Interviewer: What surface of the target does the binder cover?

Designer: The target is an amidohydrolase family protein from Actinomycetes, possibly a single domain of it. The binder, an 81-residue miniprotein, covers a largely nonpolar patch formed by the N-terminal loop, a helix and an exposed strand edge. Every structure and binding outcome here is predicted by computer, and none is measured.

Interviewer: Here is the target sequence: MGAYDPRDPLLDAVWGTLSDAGVPVVIHCGHGPLRGAHTGVDVFAGVLERHPRLVAVLAHAAMPEYEQALRLVDRYPRVYLDTTMVGVPFTERLTPLPADWPQRLVAVADRVVLGTDFPNIPYPYAAQLRAIAGWAEADDRLGEPFLRAVLHDTPAKLLGC

And this is the starting binder: SSNVKVIIFRFVLDDGEEDSFIFVENGKSKKSTKEIPKLLKKLLNKKPKMVVIYIFDDLTPEELEELQKLVEKAKLPLSPS

Here is the predicted structure of the unmutated complex.
């Protein structure tokens, strides 16, 4: 039963060690870019149940499992979302966001970061910025205070700057 | 043919240096996994700014070879696409 199930008891010491160190850990979960029986958000939630203080960053907001990822942010105060690839036209054709998803980030803006995965994104970086600006144009709640949080304040807090 | 399961750690250090380690399971599981906690503690003594973890399931041998080349060259992104 796959040695690399994140919930495998042999990996429990790994998660415990990372949690004790307090180091930010970027996790790629969801049914995203690579095949895996154990890449789902529910699988990683099992890790967080045993290690609720782990500082975890869910890459790409755990696409396409956007709802499940937000539930982890709500439940675990040290879980963050990275919005790289989220909301851009390329991704929206494949895994559309739920209609009110960006608005729900406002309440947790201090746990949302815009990361960049430059070598591996199949679109110009400007498209990423246009997606976020488009949210701000459509809804004032996603305007300057939110953009400042996601682009500056939250990543500075996460990385200790 | 048998498929392979992999966990990779990238340790991002303050000076921009990175260390990467790959652990592979191909039916001889558990030995490699047992070594991970000791190595992790040693690497965390370097006070990394961030740790990036990739879990790859169901890789073919060809895909594993390509992944190992990328890790060796330190070309893995913060998030796989």
């Amino acid at each position: 039963m796959g040695a690399y199930d994140p919930r495998d008891p042999l990996l429990d010491a790994v998660w415990g060690t990372l949690s004790d160190a307090g180091v930010p850990v970027v996790i790629h979960c969801g049914h995203g870019p690579l095949r895996g029986a154990h890449t789902g958000v529910d699988v990683f939630a099992g890790v967080l149940e045993r290690h609720p203080r782990l500082v975890a960053v869910l890459a790409h907001a755990a696409m396409p499992e956007y709802e499940q990822a937000l539930r982890l942010v709500d439940r675990y105060p040290r879980v963050y979302l990275d919005t790289t690839m989220v909301g851009v036209p390329f991704t929206e054709r494949l895994t559309p966001l739920p209609a009110d998803w960006p608005q729900r980030l406002v309440a947790v803006a201090d746990r949302v970061v815009l990361g960049t995965d430059f070598p591996n994104i199949p679109y110009p970086y400007a498209a990423q910025l246009r997606a976020i600006a488009g949210w701000a144009e459509a809804d004032d709640r996603l305007g300057e205070p939110f953009l400042r949080a996601v682009l500056h304040d939250t990543p500075a807090k996460l990385l200790g700057c | 043919s048998s498929n392979v399961k992999v966990i990779i750690f990238r340790f991002v250090l303050d000076d921009g240096e990175e260390d990467s380690f790959i652990f592979v399971e191909n039916g001889k599981s558990k030995k490699s996994t047992k070594e991970i906690p000791k190595l992790l503690k040693k690497l965390l003594n370097k006070k990394p700014k961030m740790v990036v973890i990739y879990i790859f399931d169901d890789l073919t041998p060809e895909e594993l070879e390509e992944l190992q080349k990328l890790v060796e060259k330190a070309k893995l992104p913060l998030s796989p696409s």

How do they fit together?

Designer: The binder's third strand pairs with the target's strand, with backbone hydrogen bonds from binder V51 and I53 to target P24 and V26. Its first helix lies along the target helix from L10 to L18, and its K5, I7, E25 and I55 gather around target Y4.

Interviewer: What happens when the binder takes V51L and S81Q?

Designer: Computed binding goes down. On the pairing strand, leucine keeps the backbone bonds and target L18 but trades V23 for V25, while Q81 at the binder's tail makes no lasting contact. Leucine favors strands less than valine does, which may matter, though the swaps aren't separated.

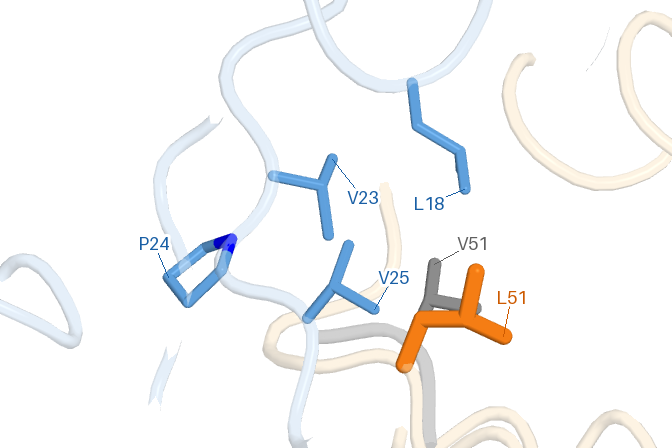
V51L near target L18, V23, P24 and V25, with the old side chain gray, the new one orange and the target's residues blue. In every panel, a dashed line is a polar contact in that particular model; the description keeps to bonds found in a majority of the models.

Interviewer: And I53W, further along that strand?

Designer: That lowers computed binding, and the binder can't be placed reliably. Isoleucine fits against target W15, V25 and I27, where a tryptophan is probably too bulky.

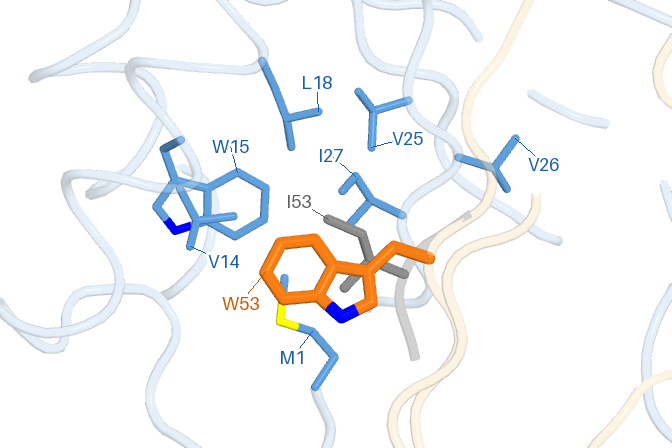
I53W with target residues including W15, V25, V26 and I27.

Interviewer: How do S29Y and P48D fare?

Designer: Computed binding falls sharply, leaving the binding position uncertain. Both are binder loop residues: S29 has no regular target contact and P48 only grazes target V23. Such light contacts don't explain the loss.

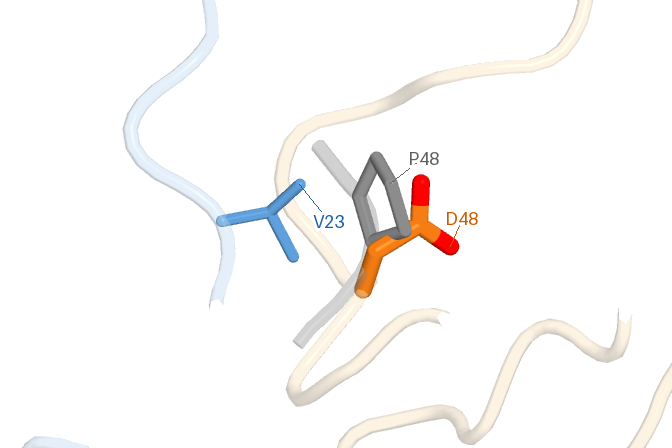
P48D beside target V23.

Interviewer: What about F23H, in the binder's second strand?

Designer: Computed binding is essentially unchanged. Phenylalanine only skims target Y4, whereas histidine rests against it and forms a hydrogen bond. Binder helix contacts with target L10 and T17 disappear, perhaps offsetting that.

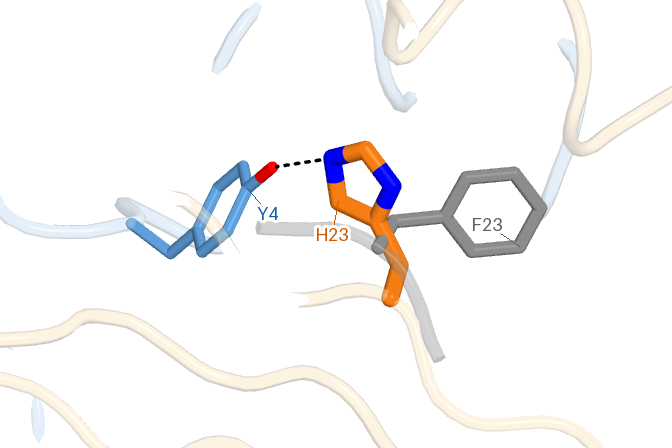
F23H beside target Y4.

Interviewer: Suppose the swaps are K5R and P77F.

Designer: Computed binding holds level. In the binder's first strand, arginine keeps target Y4 but lets go of G2, and in a loop F77 loses proline's contact with target D117. Those lost contacts seem dispensable.

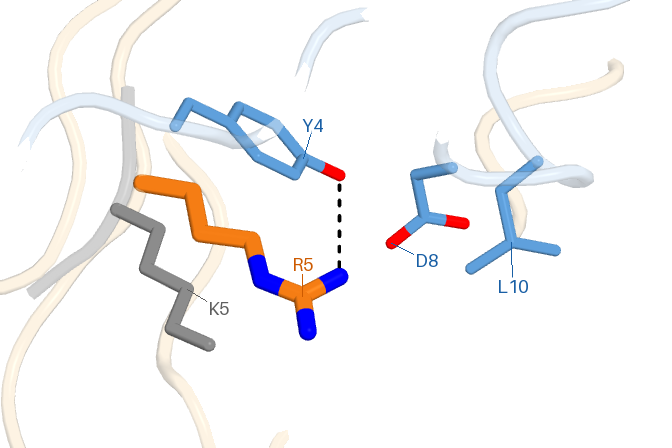
K5R near target Y4, D8 and L10, with the old binder overlaid on the new pose.

Interviewer: What do L40Y, K41N and L59I do?

Designer: They leave computed binding about where it is. In the binder's first helix, L40 touches target V14, T17 and L18, but tyrosine reaches only T17, and N41 gives up lysine's contact there. Loop position 59 stays unengaged. The binder shifts and its L43 picks up T17 and L18, which may compensate.

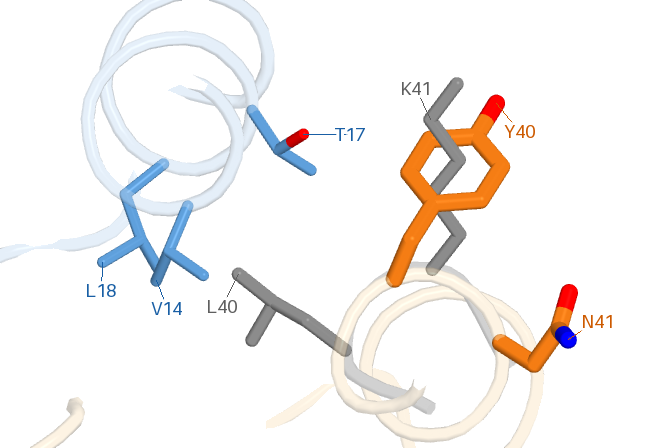
L40Y and K41N near target V14, T17 and L18.

Interviewer: How does I55L compare?

Designer: Computed binding goes up, and this variant becomes the working design. On the third strand, leucine retains target Y4 and P6 and adds L11 as the binder shifts, though helix contacts with target L10 and T17 lapse. Branching further from the backbone probably lets it fill this nonpolar corner better.

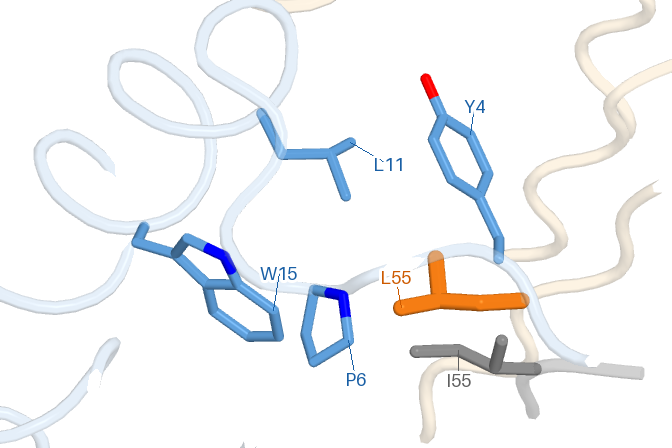
I55L among target Y4, P6, L11 and W15.

Interviewer: With L55 in place, what about V51M, I53E and E63V?

Designer: There is a steep drop in computed binding, and no trustworthy complex emerges. E63, in the binder's second helix, only brushes target M1, but the other swaps alter the pairing strand. A charge at 53, facing target W15 and V25, is a plausible cause, though it isn't isolated.

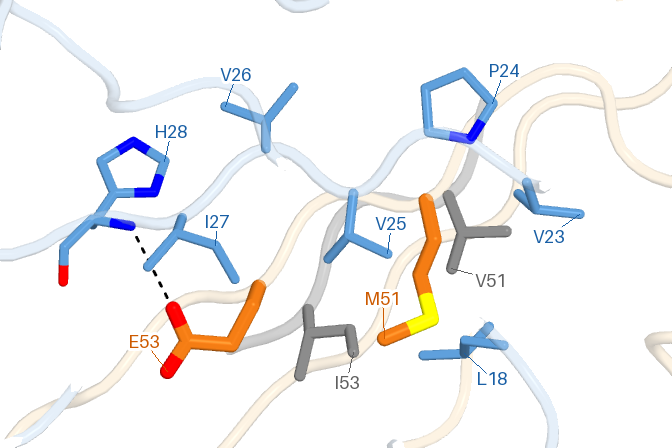
V51M and I53E near target L18 and V23 through H28.

Interviewer: And V51I with F56Y and S81N?

Designer: Computed binding hardly moves. I51 preserves the backbone bonds and target V23 but loses L18. On the same strand, Y56 reaches target M1, where phenylalanine only skims G2 and Y4. N81 just grazes target P33.

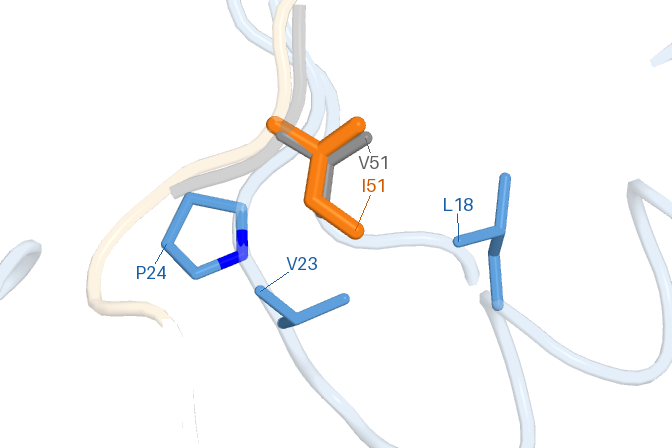
V51I near target L18, V23 and P24.

Interviewer: What does V51E do alone?

Designer: It sends computed binding far down, with no dependable placement of the binder. Valine sits against target L18 and V23. Glutamate would put a charge in that greasy spot, probably unsettling the strand pairing.

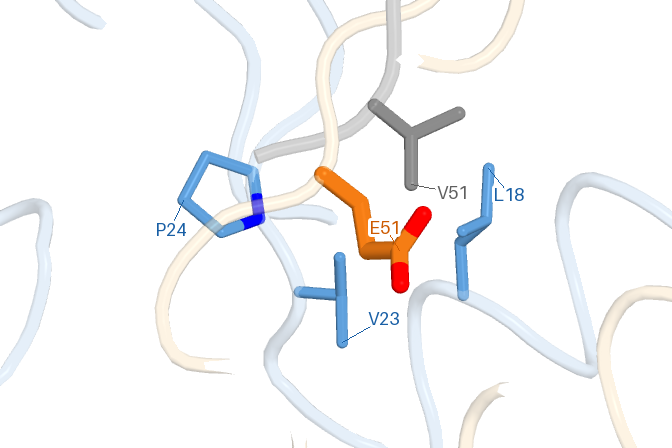
V51E near target L18, V23 and P24.

Interviewer: How about E25L together with F56Y?

Designer: Computed binding rises, so both enter the working design. In the second strand, E25 has no stable contact by now, while leucine lightly touches target Y4. Y56 again meets target M1, and binder L44 regains target T17. More nonpolar cover for the target's N-terminus may help, but neither swap is tested alone.

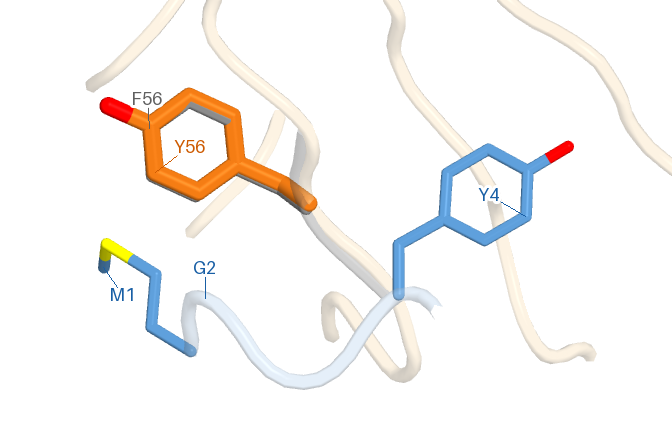
F56Y near target M1, G2 and Y4.

Interviewer: From there, what do K5F, P37F and Y56L give?

Designer: Computed binding plunges, and the arrangement of the complex becomes doubtful. The replaced residues touch target Y4, A13 and M1, respectively. The new rings may crowd the interface, but no single swap can be blamed.

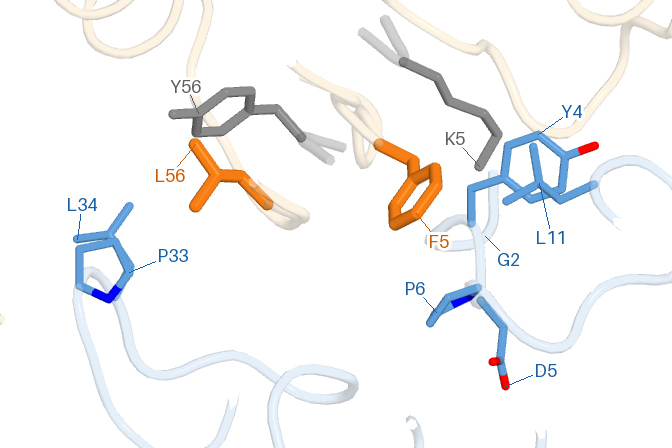
K5F and Y56L with target residues including G2, Y4, P6 and L11.

Interviewer: What about M50F and S81T?

Designer: Computed binding stays much the same. On the pairing strand, phenylalanine keeps methionine's contacts with target V26 and L159 and exchanges T116 for P24, so this site seems to have room for a ring. Position 81 remains free of the target.

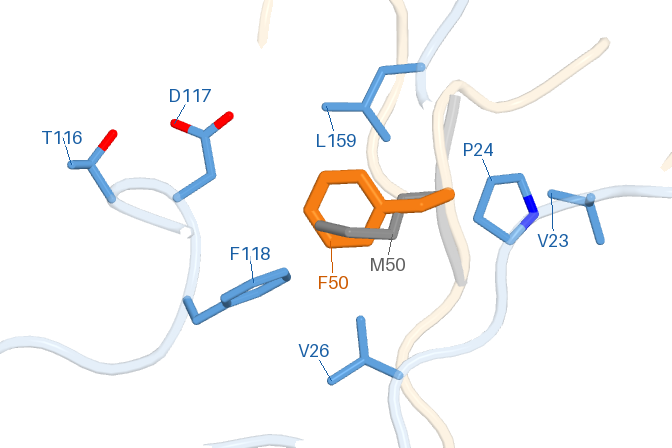
M50F with target residues including P24, V26, T116 and L159.

Interviewer: And P48L with I53V?

Designer: Down goes computed binding. L48 settles against target V23, and V53 keeps target W15 and V25 while adding I27 and hydrogen bonding to H28. But the binder shifts, its I7, L44 and M50 losing target L11, T17 and V26, respectively. The local gains apparently don't cover those losses.

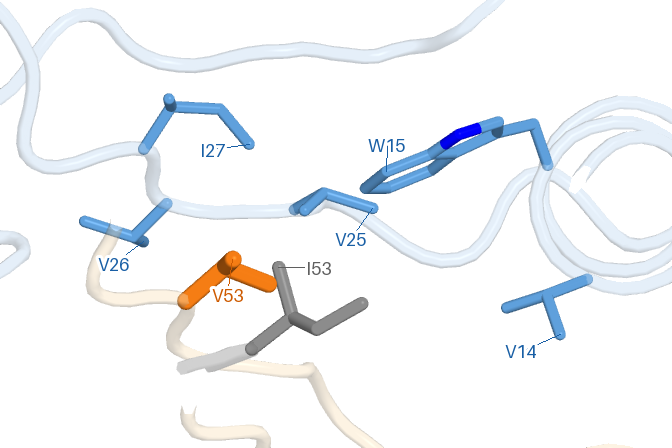
I53V near target V14, W15, V25, V26 and I27.

Interviewer: What comes of P37M, M50I and V51I?

Designer: Computed binding climbs, and all three join the working design. Proline touches only target A13, while methionine also spans V14 and T17 and generally suits a helix better. I50 trades target T116 for P24 and F118, and binder V52 also gains F118. I51 keeps the backbone bonds but loses target L18. Broader nonpolar contact is a likely reason, though the credit can't be divided.

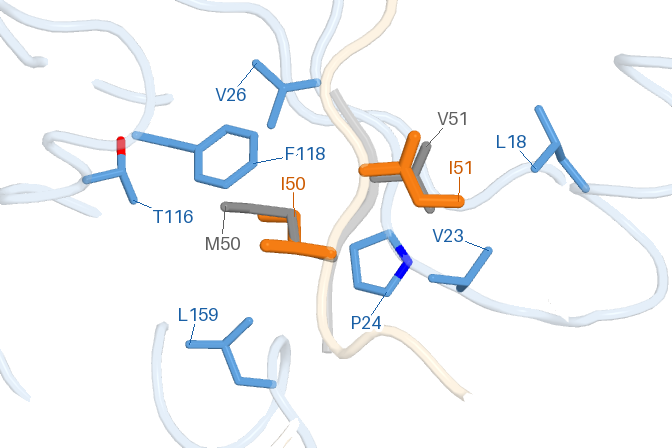
M50I and V51I with target residues including V23, P24, V26, F118 and L159.

Interviewer: How does that design take F9L, V12F and V52D?

Designer: Computed binding drops heavily. In the first strand, L9 loses phenylalanine's contact with target V14, while F12 still touches target F118. On the pairing strand, D52 gives up F118 and hydrogen bonds to target H28. Binder I36 also loses V14, so uncovering that residue may contribute.

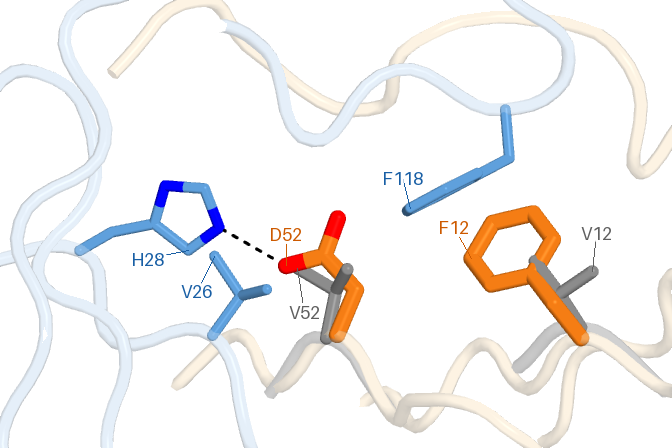
V52D and V12F near target V26, H28 and F118.

Interviewer: And V52E by itself?

Designer: Computed binding shows no real change. Glutamate keeps target V26 and loses F118, but lies against H28 and hydrogen bonds to it. That polar partner may be why a charge is tolerated here.

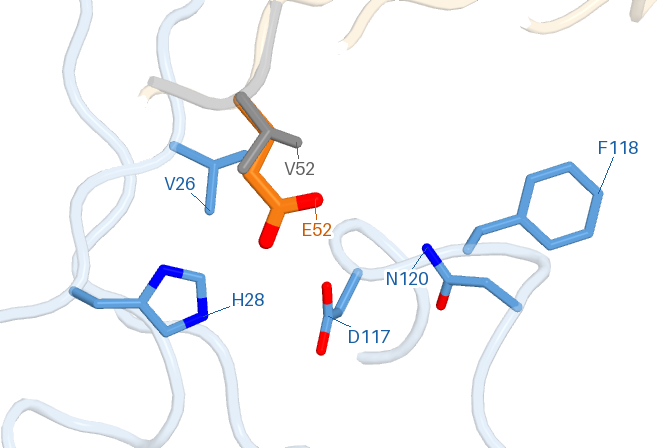
V52E with target residues including V26, H28 and F118.

Interviewer: What does P48W do?

Designer: It takes computed binding down a long way. Like proline, tryptophan only grazes target V23. Elsewhere, binder I7 loses target Y4 and L11, and binder V12 loses F118, despite new contacts from binder K49 and L78. Proline may shape the loop leading into the pairing strand.

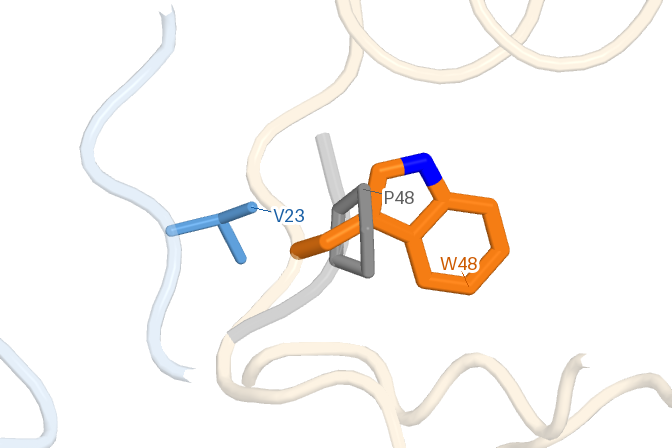
P48W beside target V23.

Interviewer: Which design is best overall?

Designer: The working design with E25L, P37M, M50I, V51I, I55L and F56Y. Its computed binding is far above the start's, and its interface is predicted with confidence.

Its sequence is: SSNVKVIIFRFVLDDGEEDSFIFVLNGKSKKSTKEIMKLLKKLLNKKPKIIVIYLYDDLTPEELEELQKLVEKAKLPLSPS

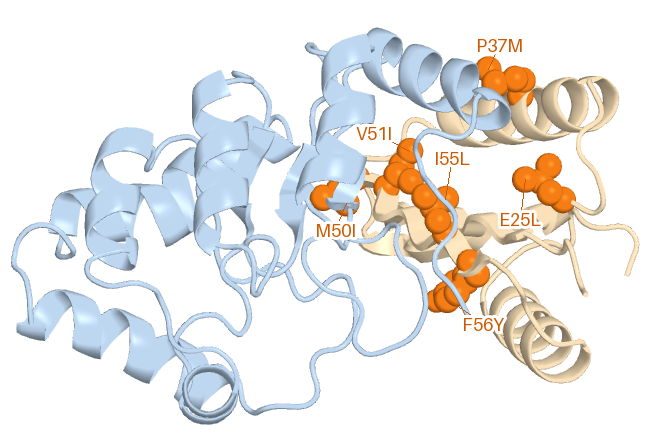
The final complex, with the target pale blue, the binder pale orange and side chains that differ from the start as orange spheres.

Interviewer: So what does this target want from a binder?

Designer: The predictions favor a strand paired with target P24 and V26, carrying nonpolar side chains of moderate size: valine or isoleucine at binder 51, isoleucine at 53, and leucine at 55 against target Y4, P6 and L11. Binder 50 takes several nonpolar shapes, and 52 accepts valine or a glutamate that reaches target H28. The best design also covers the target helix with F9, I36, M37 and L40, and the target's N-terminus with L25 and Y56, although their individual worth is unresolved.

The predictions argue against glutamate at 51, tryptophan at 53 and, less certainly, a charge at 53. They also favor keeping P48, since computed binding goes down in every variant that replaces it.